# Side-chain swaps in a minibinder against cytochrome c

The target was cytochrome c from Pseudomonadota.

Target sequence: MQKMQQMMQQQIQMMKPELQRKVKDLTPETKQLLLRIYSQHSRHSSQITLRHVMHEVLADYQSMIVGIVTDNPEQAADSARRLADHRIPRGGLLPYLKLEDVTNEKLSLLASFNDNVEGNAKRLADAAEGGDMAKASSYLTDITTGCIGCHQVFRGVPGISTLLR

Starting binder sequence: SERERRREFFRNARIVARHTVDDDDDLAEFLRIADAAEEGDDDEEEKGKRLIEILAKDDPEAAAFNMALLL

Folding the sequences together gives this model.
Amino acid sequence: MQKMQQMMQQQIQMMKPELQRKVKDLTPETKQLLLRIYSQHSRHSSQITLRHVMHEVLADYQSMIVGIVTDNPEQAADSARRLADHRIPRGGLLPYLKLEDVTNEKLSLLASFNDNVEGNAKRLADAAEGGDMAKASSYLTDITTGCIGCHQVFRGVPGISTLLR
Amino acid sequence: SERERRREFFRNARIVARHTVDDDDDLAEFLRIADAAEEGDDDEEEKGKRLIEILAKDDPEAAAFNMALLL
């Protein structure tokens, strides 16, 4: 274990200095938050970037609307559960963020965005299965707010990685 | 404890690998080597080198961000 950690530190030392400083400033709480979010998602992507993941999320979002307005509990719940368990893009989240957004303060907001989006998607699925489409629709509004909030904080191009887009 | 830190380190390493390694055979190799390395072993340096090679294969700079989560 100690040798592996030393070799990982050497890899980080090869990064650009401004990136190294941002990584060094991340607290254990921030790191654990990111790892927890990753662990709550069961689908990975070795092939696609954040842009493609967001297209998949949009398709699930649209399918939830169809399920709700056509009184189709199975479609609403299935779509919501797929959104809640969306793929983690190739490389995780950090490569897609602007360097200025890689801070403990901004990254800590991911906890509330994750609850607003993935958490309310699970609640939407349960409401739809229970036959309560009005409540499902209310959760959809909360999901939408979470999407907007995260985009307002983290939207920007290019991210840190020149290869992952 | 040292044993608990070792267990947590490799648990997190598997999380990172599952979401960053693109080749199924490479992921299977990673998980096998991580299991052996967690148990304590000979050849720790060689196993660690191989695990890092697998994590960094596709994008070394992006892999460095993911490795930072393990430190």

All structures and effects on binding below were computed predictions, not measurements.

## 1. V16→D + F65→Y

The V16→D + F65→Y form of the binder was predicted to grip the target far less tightly than the starting design, which remained the running best. No reliable pose emerged. Binder V16 had grazed target L35, while F65 had nestled among target M15, L19, V23, L94 and I160. Either a charge or a hydroxyl may have been unwelcome in these nonpolar surroundings.

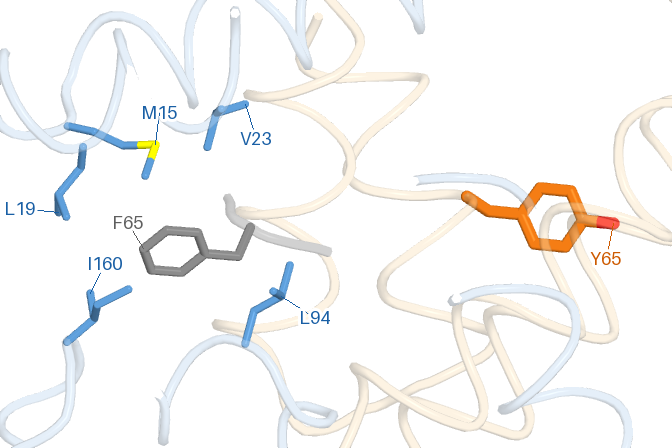
F65→Y laid onto the earlier pose with target M15, L19, V23, L94 and I160 (old side chain gray, new orange, target residues blue). These views use one predicted model apiece and draw its polar contacts as dashes; some don't hold up in repeat predictions, and the text doesn't count them.

## 2. D58→N + A68→E

Carrying D58→N + A68→E, the modelled complex appeared less stable than the running best. Binder position 58 stayed marginal to target R90. A68 had touched target V23; glutamate also reached I12 and K24 and formed a salt bridge with K31. However, binder D59 lost its contacts with target S161 and L163, and burying part of a carboxylate may have cost more than the bridge repaid.

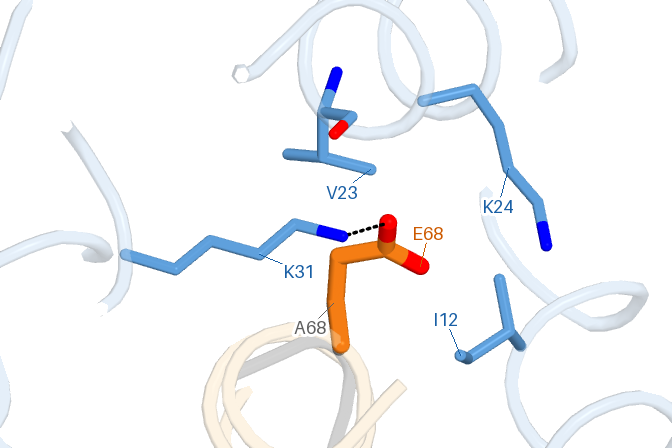
A68→E with target I12, V23, K24 and K31.

## 3. A62→S + L69→D

In the A62→S + L69→D variant, the predicted bond with the target was far weaker than in the running best. The binder could not be placed with confidence. Its A62 had rested on target P95, and its L69 on K31, L34 and L35. Both swaps made nonpolar contacts polar, with aspartate beside two leucines the likelier liability.

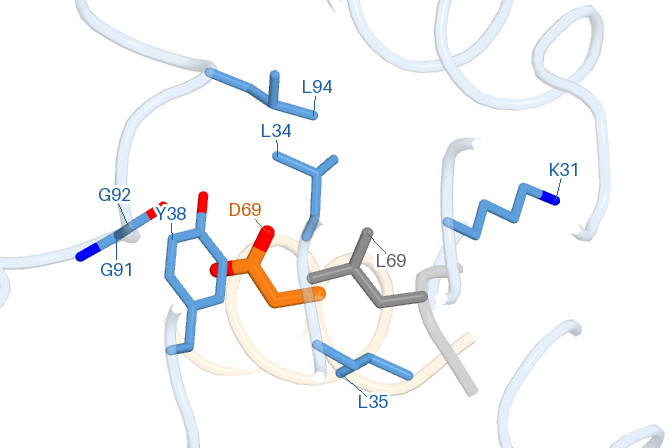
L69→D with target K31, L34, L35, Y38, G91, G92 and L94.

## 4. R6→I + D59→L

According to the structural model, R6→I + D59→L sharply decreased binding. No dependable pose resulted. Binder R6 had lain against target M1, and D59 had hydrogen-bonded to target S161 and touched L163. Leucine cannot make that side-chain bond, and may also have unsettled the loop leading into binder helix 4.

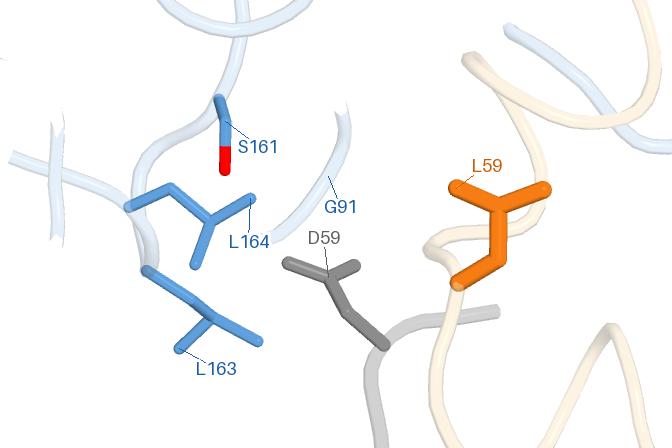
D59→L laid onto the earlier pose with target G91, S161, L163 and L164.

## 5. T20→V + L69→F

The T20→V + L69→F binder was expected to hold the target much less tightly than the running best. Binder position 20 largely lost its contact with target G91. F69 kept target K31 and L34 and reached L26 and L94, but left L35, while binder D59 lost its hydrogen bond. The ring may have fitted poorly where leucine had sat.

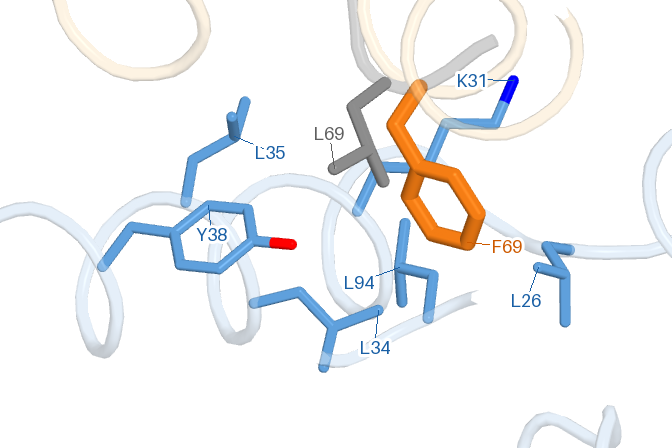
L69→F with target L26, K31, L34, L35, Y38 and L94.

## 6. R18→T + L71→K

With R18→T + L71→K, the computed complex looked less stable than the running best. Binder T18 still hydrogen-bonded to target H44, and neighboring H19 exchanged hydrogen-bond partners. Binder L71 had covered target Q5, M8 and Q9, whereas lysine only brushed Q5. Losing that nonpolar cover plausibly contributed.

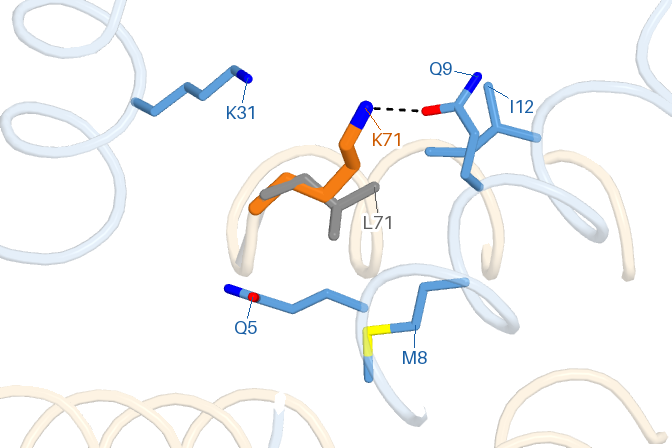
L71→K with target Q5, M8, Q9, I12 and K31.

## 7. E8→R + L71→V

In the E8→R + L71→V variant, the predicted bond was about as strong as in the running best, which was retained. Binder position 8 remained peripheral to target Q32. V71 kept target M8 and added I12, suggesting that a smaller hydrophobic residue sufficed. Binder D59 traded target S161 and L163 for a salt bridge with R90, so its original contacts seemed replaceable.

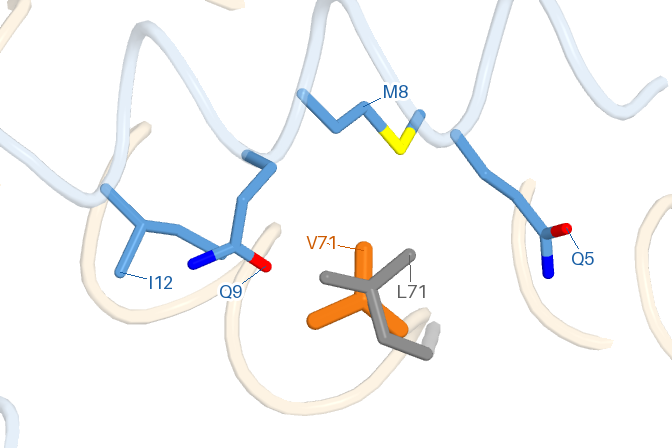
L71→V with target Q5, M8, Q9 and I12.

## 8. H19→V + A68→S

According to the model, H19→V + A68→S increased binding, and both swaps entered the running best. Binder H19 had hydrogen-bonded to the backbone of target Y38 and H41. Valine gave up those bonds but kept touching target Y38 and I88, and formed backbone-to-backbone hydrogen bonds with G91 and G92. The smaller side chain perhaps let the main chains pair more closely.

Binder S68 exchanged contact with target V23 for a hydrogen bond from its own backbone to K31. Binder E61 also engaged target M15 and the K16 backbone. Neither swap could be credited alone.

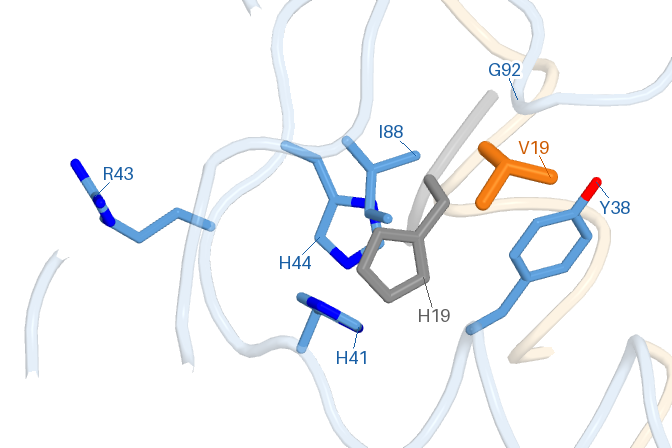
H19→V with target Y38, H41, R43, H44, I88 and G92.

## 9. E44→L + L71→Q

The E44→L + L71→Q form was predicted to grip far less tightly than the running best. Binder E44 had hydrogen-bonded to the backbone of target M1, and L71 had lain against target Q5, M8, Q9 and I12. Neither replacement kept a persistent contact, suggesting that a polar anchor and a hydrophobic one had been removed together.

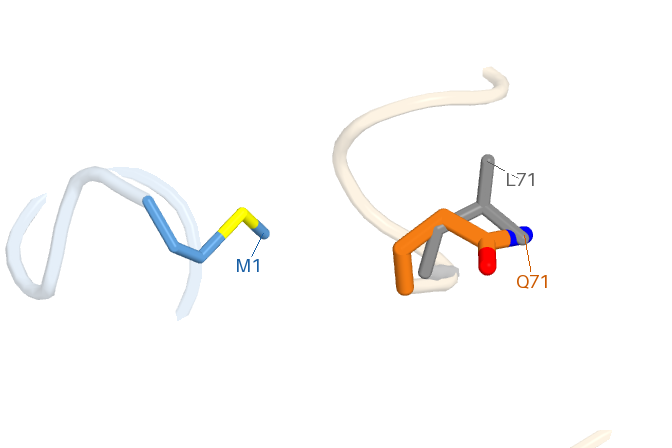
L71→Q with target M1, the old binder laid onto the new pose.

## 10. E8→K + F65→T

Carrying E8→K + F65→T, the modelled complex appeared much less stable than the running best. Binder position 8 lost its faint contact with target Q32. T65 left the hydrophobic pocket that phenylalanine had filled and met target H52 instead, indicating a shifted pose. Since a positive charge at binder position 8 had been tolerated in variant 7, losing the ring was the likelier cause.

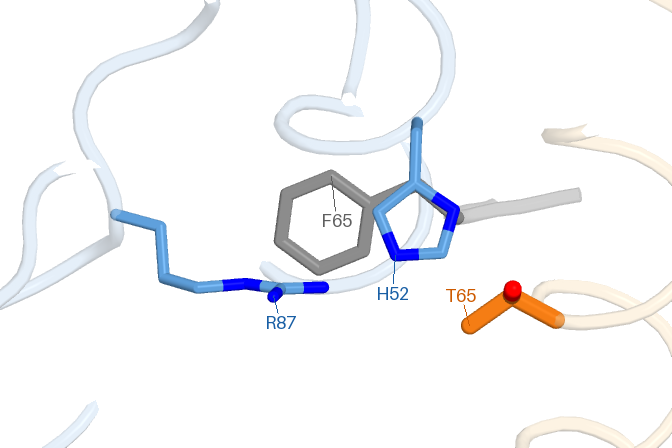
F65→T with target H52 and R87, the old binder laid onto the new pose.

## 11. E44→I + E61→R

In the E44→I + E61→R variant, the computed bond was far weaker than in the running best. No trustworthy pose was found. The swaps removed the binder glutamates that had hydrogen-bonded to the backbone of target M1 and K16. Neither new side chain is suited to accepting such a bond, and arginine may also have been repelled by target K16.

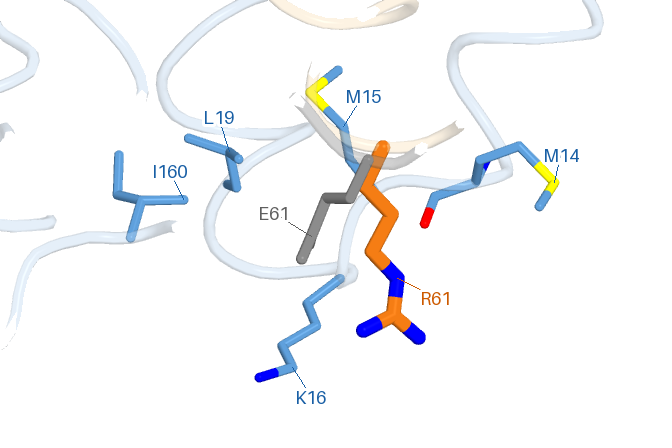
E61→R laid onto the earlier pose with target M14, M15, K16, L19 and I160.

## 12. D22→K + A62→V

The model indicated that D22→K + A62→V increased binding, and both swaps joined the running best. Binder D22 had formed a salt bridge with target R90; lysine forfeited it but stayed against R90 and hydrogen-bonded through its backbone to target S46. Binder V62 remained on target P95, perhaps covering it better than alanine had. With binder V19 also losing its bond to target G92, the contacts did not clearly explain the gain.

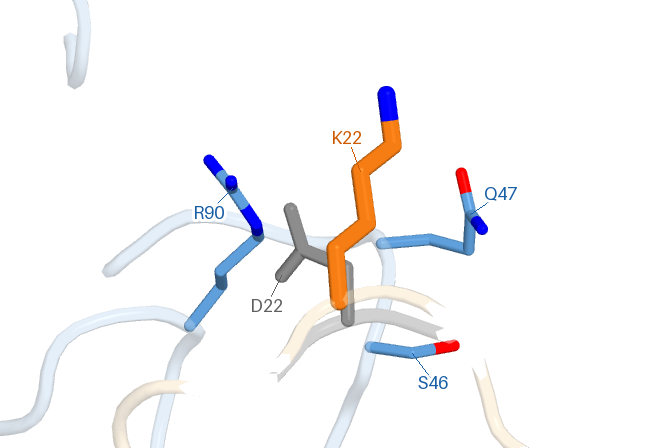
D22→K with target S46, Q47 and R90.

## 13. I15→E + L70→F

The I15→E + L70→F binder was predicted to grip much less tightly than the running best. Binder E15 retained target Y38 and S39 but lost L35, while F70 touched target M8 as leucine had. A carboxylate on this largely nonpolar patch was a plausible cause, although the bulkier ring could have contributed.

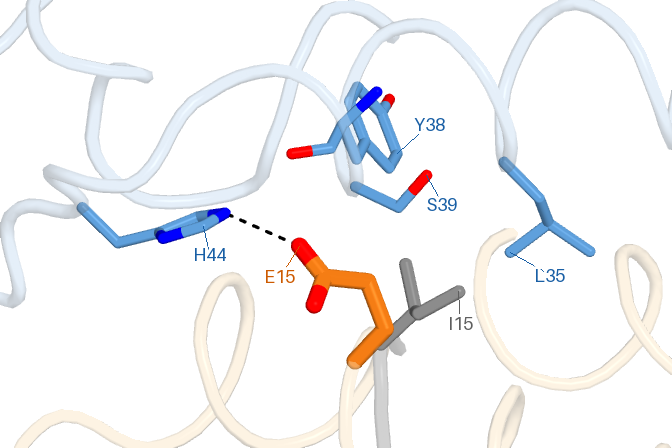
I15→E with target L35, Y38, S39 and H44.

## 14. E45→M + L69→Y

With E45→M + L69→Y, the predicted complex appeared less stable than the running best. Binder M45 stayed against target K3, without the complementary charge. Y69 kept leucine's partners, added target L94 and hydrogen-bonded to Y38. Yet binder V19, K22 and E61 each lost a contact, so the larger ring may have nudged the binder out of position.

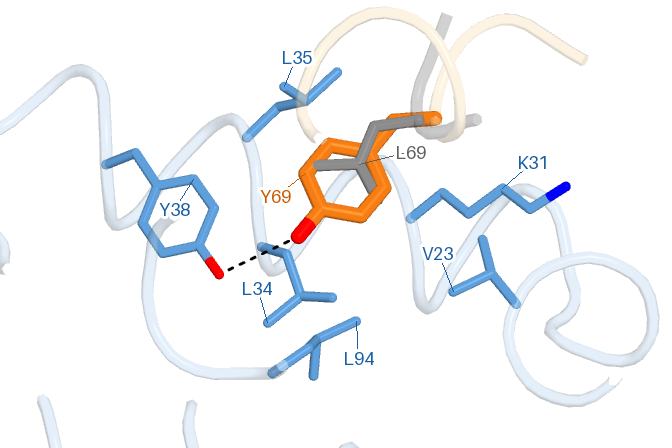
L69→Y with target V23, K31, L34, L35, Y38 and L94.

## 15. E44→L + E61→K

In the E44→L + E61→K variant, the modelled bond was far weaker than in the running best. Binder L44 had no lasting partner, and K61 left target M15 and K16 to lie near the like-charged R36. Binder F65 also lost target M15. As in variant 11, removing both glutamates seemed to dislodge the binder, though their separate roles remained unresolved.

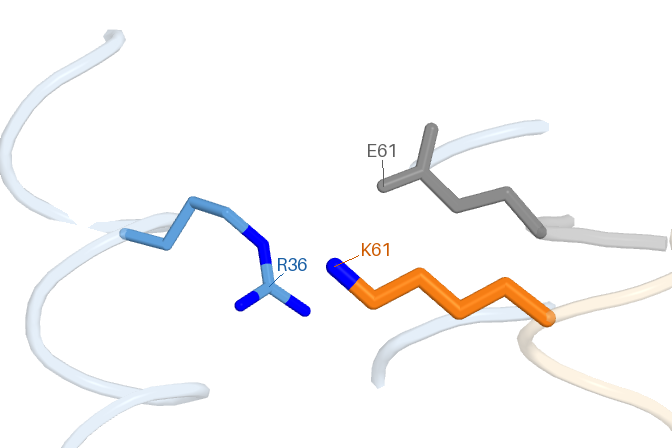
E61→K with target R36, the old binder laid onto the new pose.

## 16. R18→K + S68→E

According to the model, R18→K + S68→E decreased binding relative to the running best. Binder K18 made fuller contact with target H44, and E68 replaced serine's backbone hydrogen bond with salt bridges to target K24 and K31. Binder E61, however, lost target M15 and K16. As in variant 2, glutamate reached target I12 and V23, and may have been too long and polar for this site.

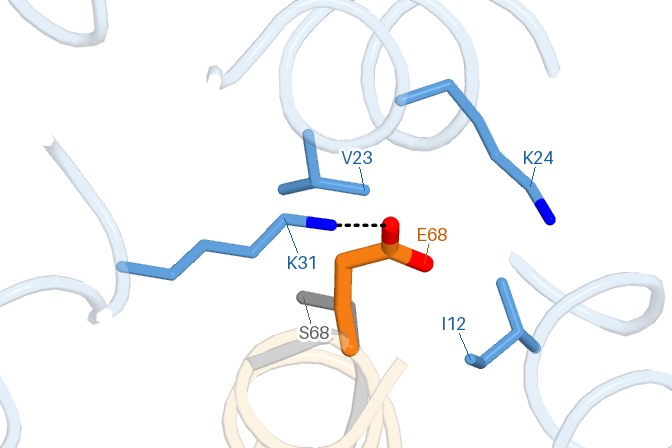
S68→E with target I12, V23, K24 and K31.

## 17. K22→L + L69→Y

The K22→L + L69→Y form was expected to grip far less tightly than the running best. Binder L22 still touched target R90 but lost the backbone hydrogen bond to S46, which bonded to binder D24 instead. Y69 again hydrogen-bonded to target Y38. These modest contact changes did not account for so large a drop.

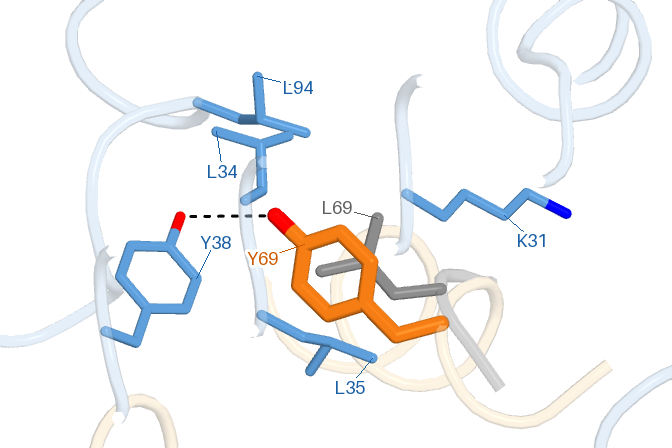
L69→Y with target K31, L34, L35, Y38 and L94.

## Final design and target preferences

The best design was variant 12, carrying H19→V + D22→K + A62→V + A68→S. It was predicted to bind far better than the starting design, with a confidently modelled interface.

Final binder sequence: SERERRREFFRNARIVARVTVKDDDDLAEFLRIADAAEEGDDDEEEKGKRLIEILAKDDPEVAAFNMSLLL

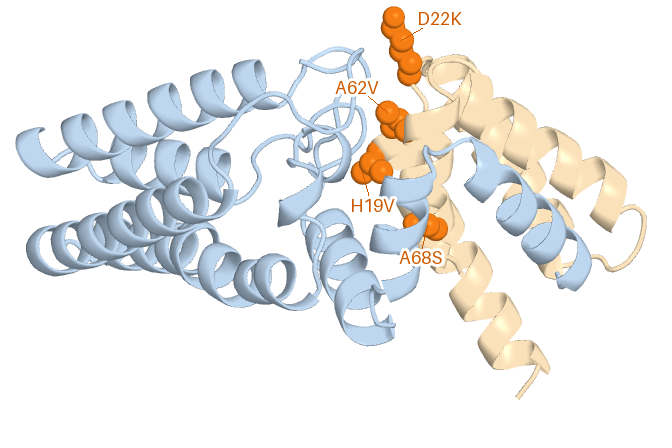
The final complex, with the target pale blue, the binder pale orange and side chains differing from the start as orange spheres.

Because swaps came in pairs, preferences at single positions remained inferences. The predictions favored a hydrophobic binder core: F65 in the pocket around target M15, L19, L94 and I160; L69 against target L34 and L35; I15 on target L35 and Y38; and leucine or valine at 71 against target M8 and I12. Binder F9, I52 and M67, never varied, also lay against target M8.

Around this core, they favored compact binder residues at 19, 62 and 68 (valine, valine and serine), lysine at 22, and glutamates at 44 and 61 to accept target backbone hydrogen bonds. They disfavored polar replacements at binder positions 15, 65, 69 and 71, aromatic rings at 69 and glutamate at 68, even where these added a hydrogen bond or salt bridge.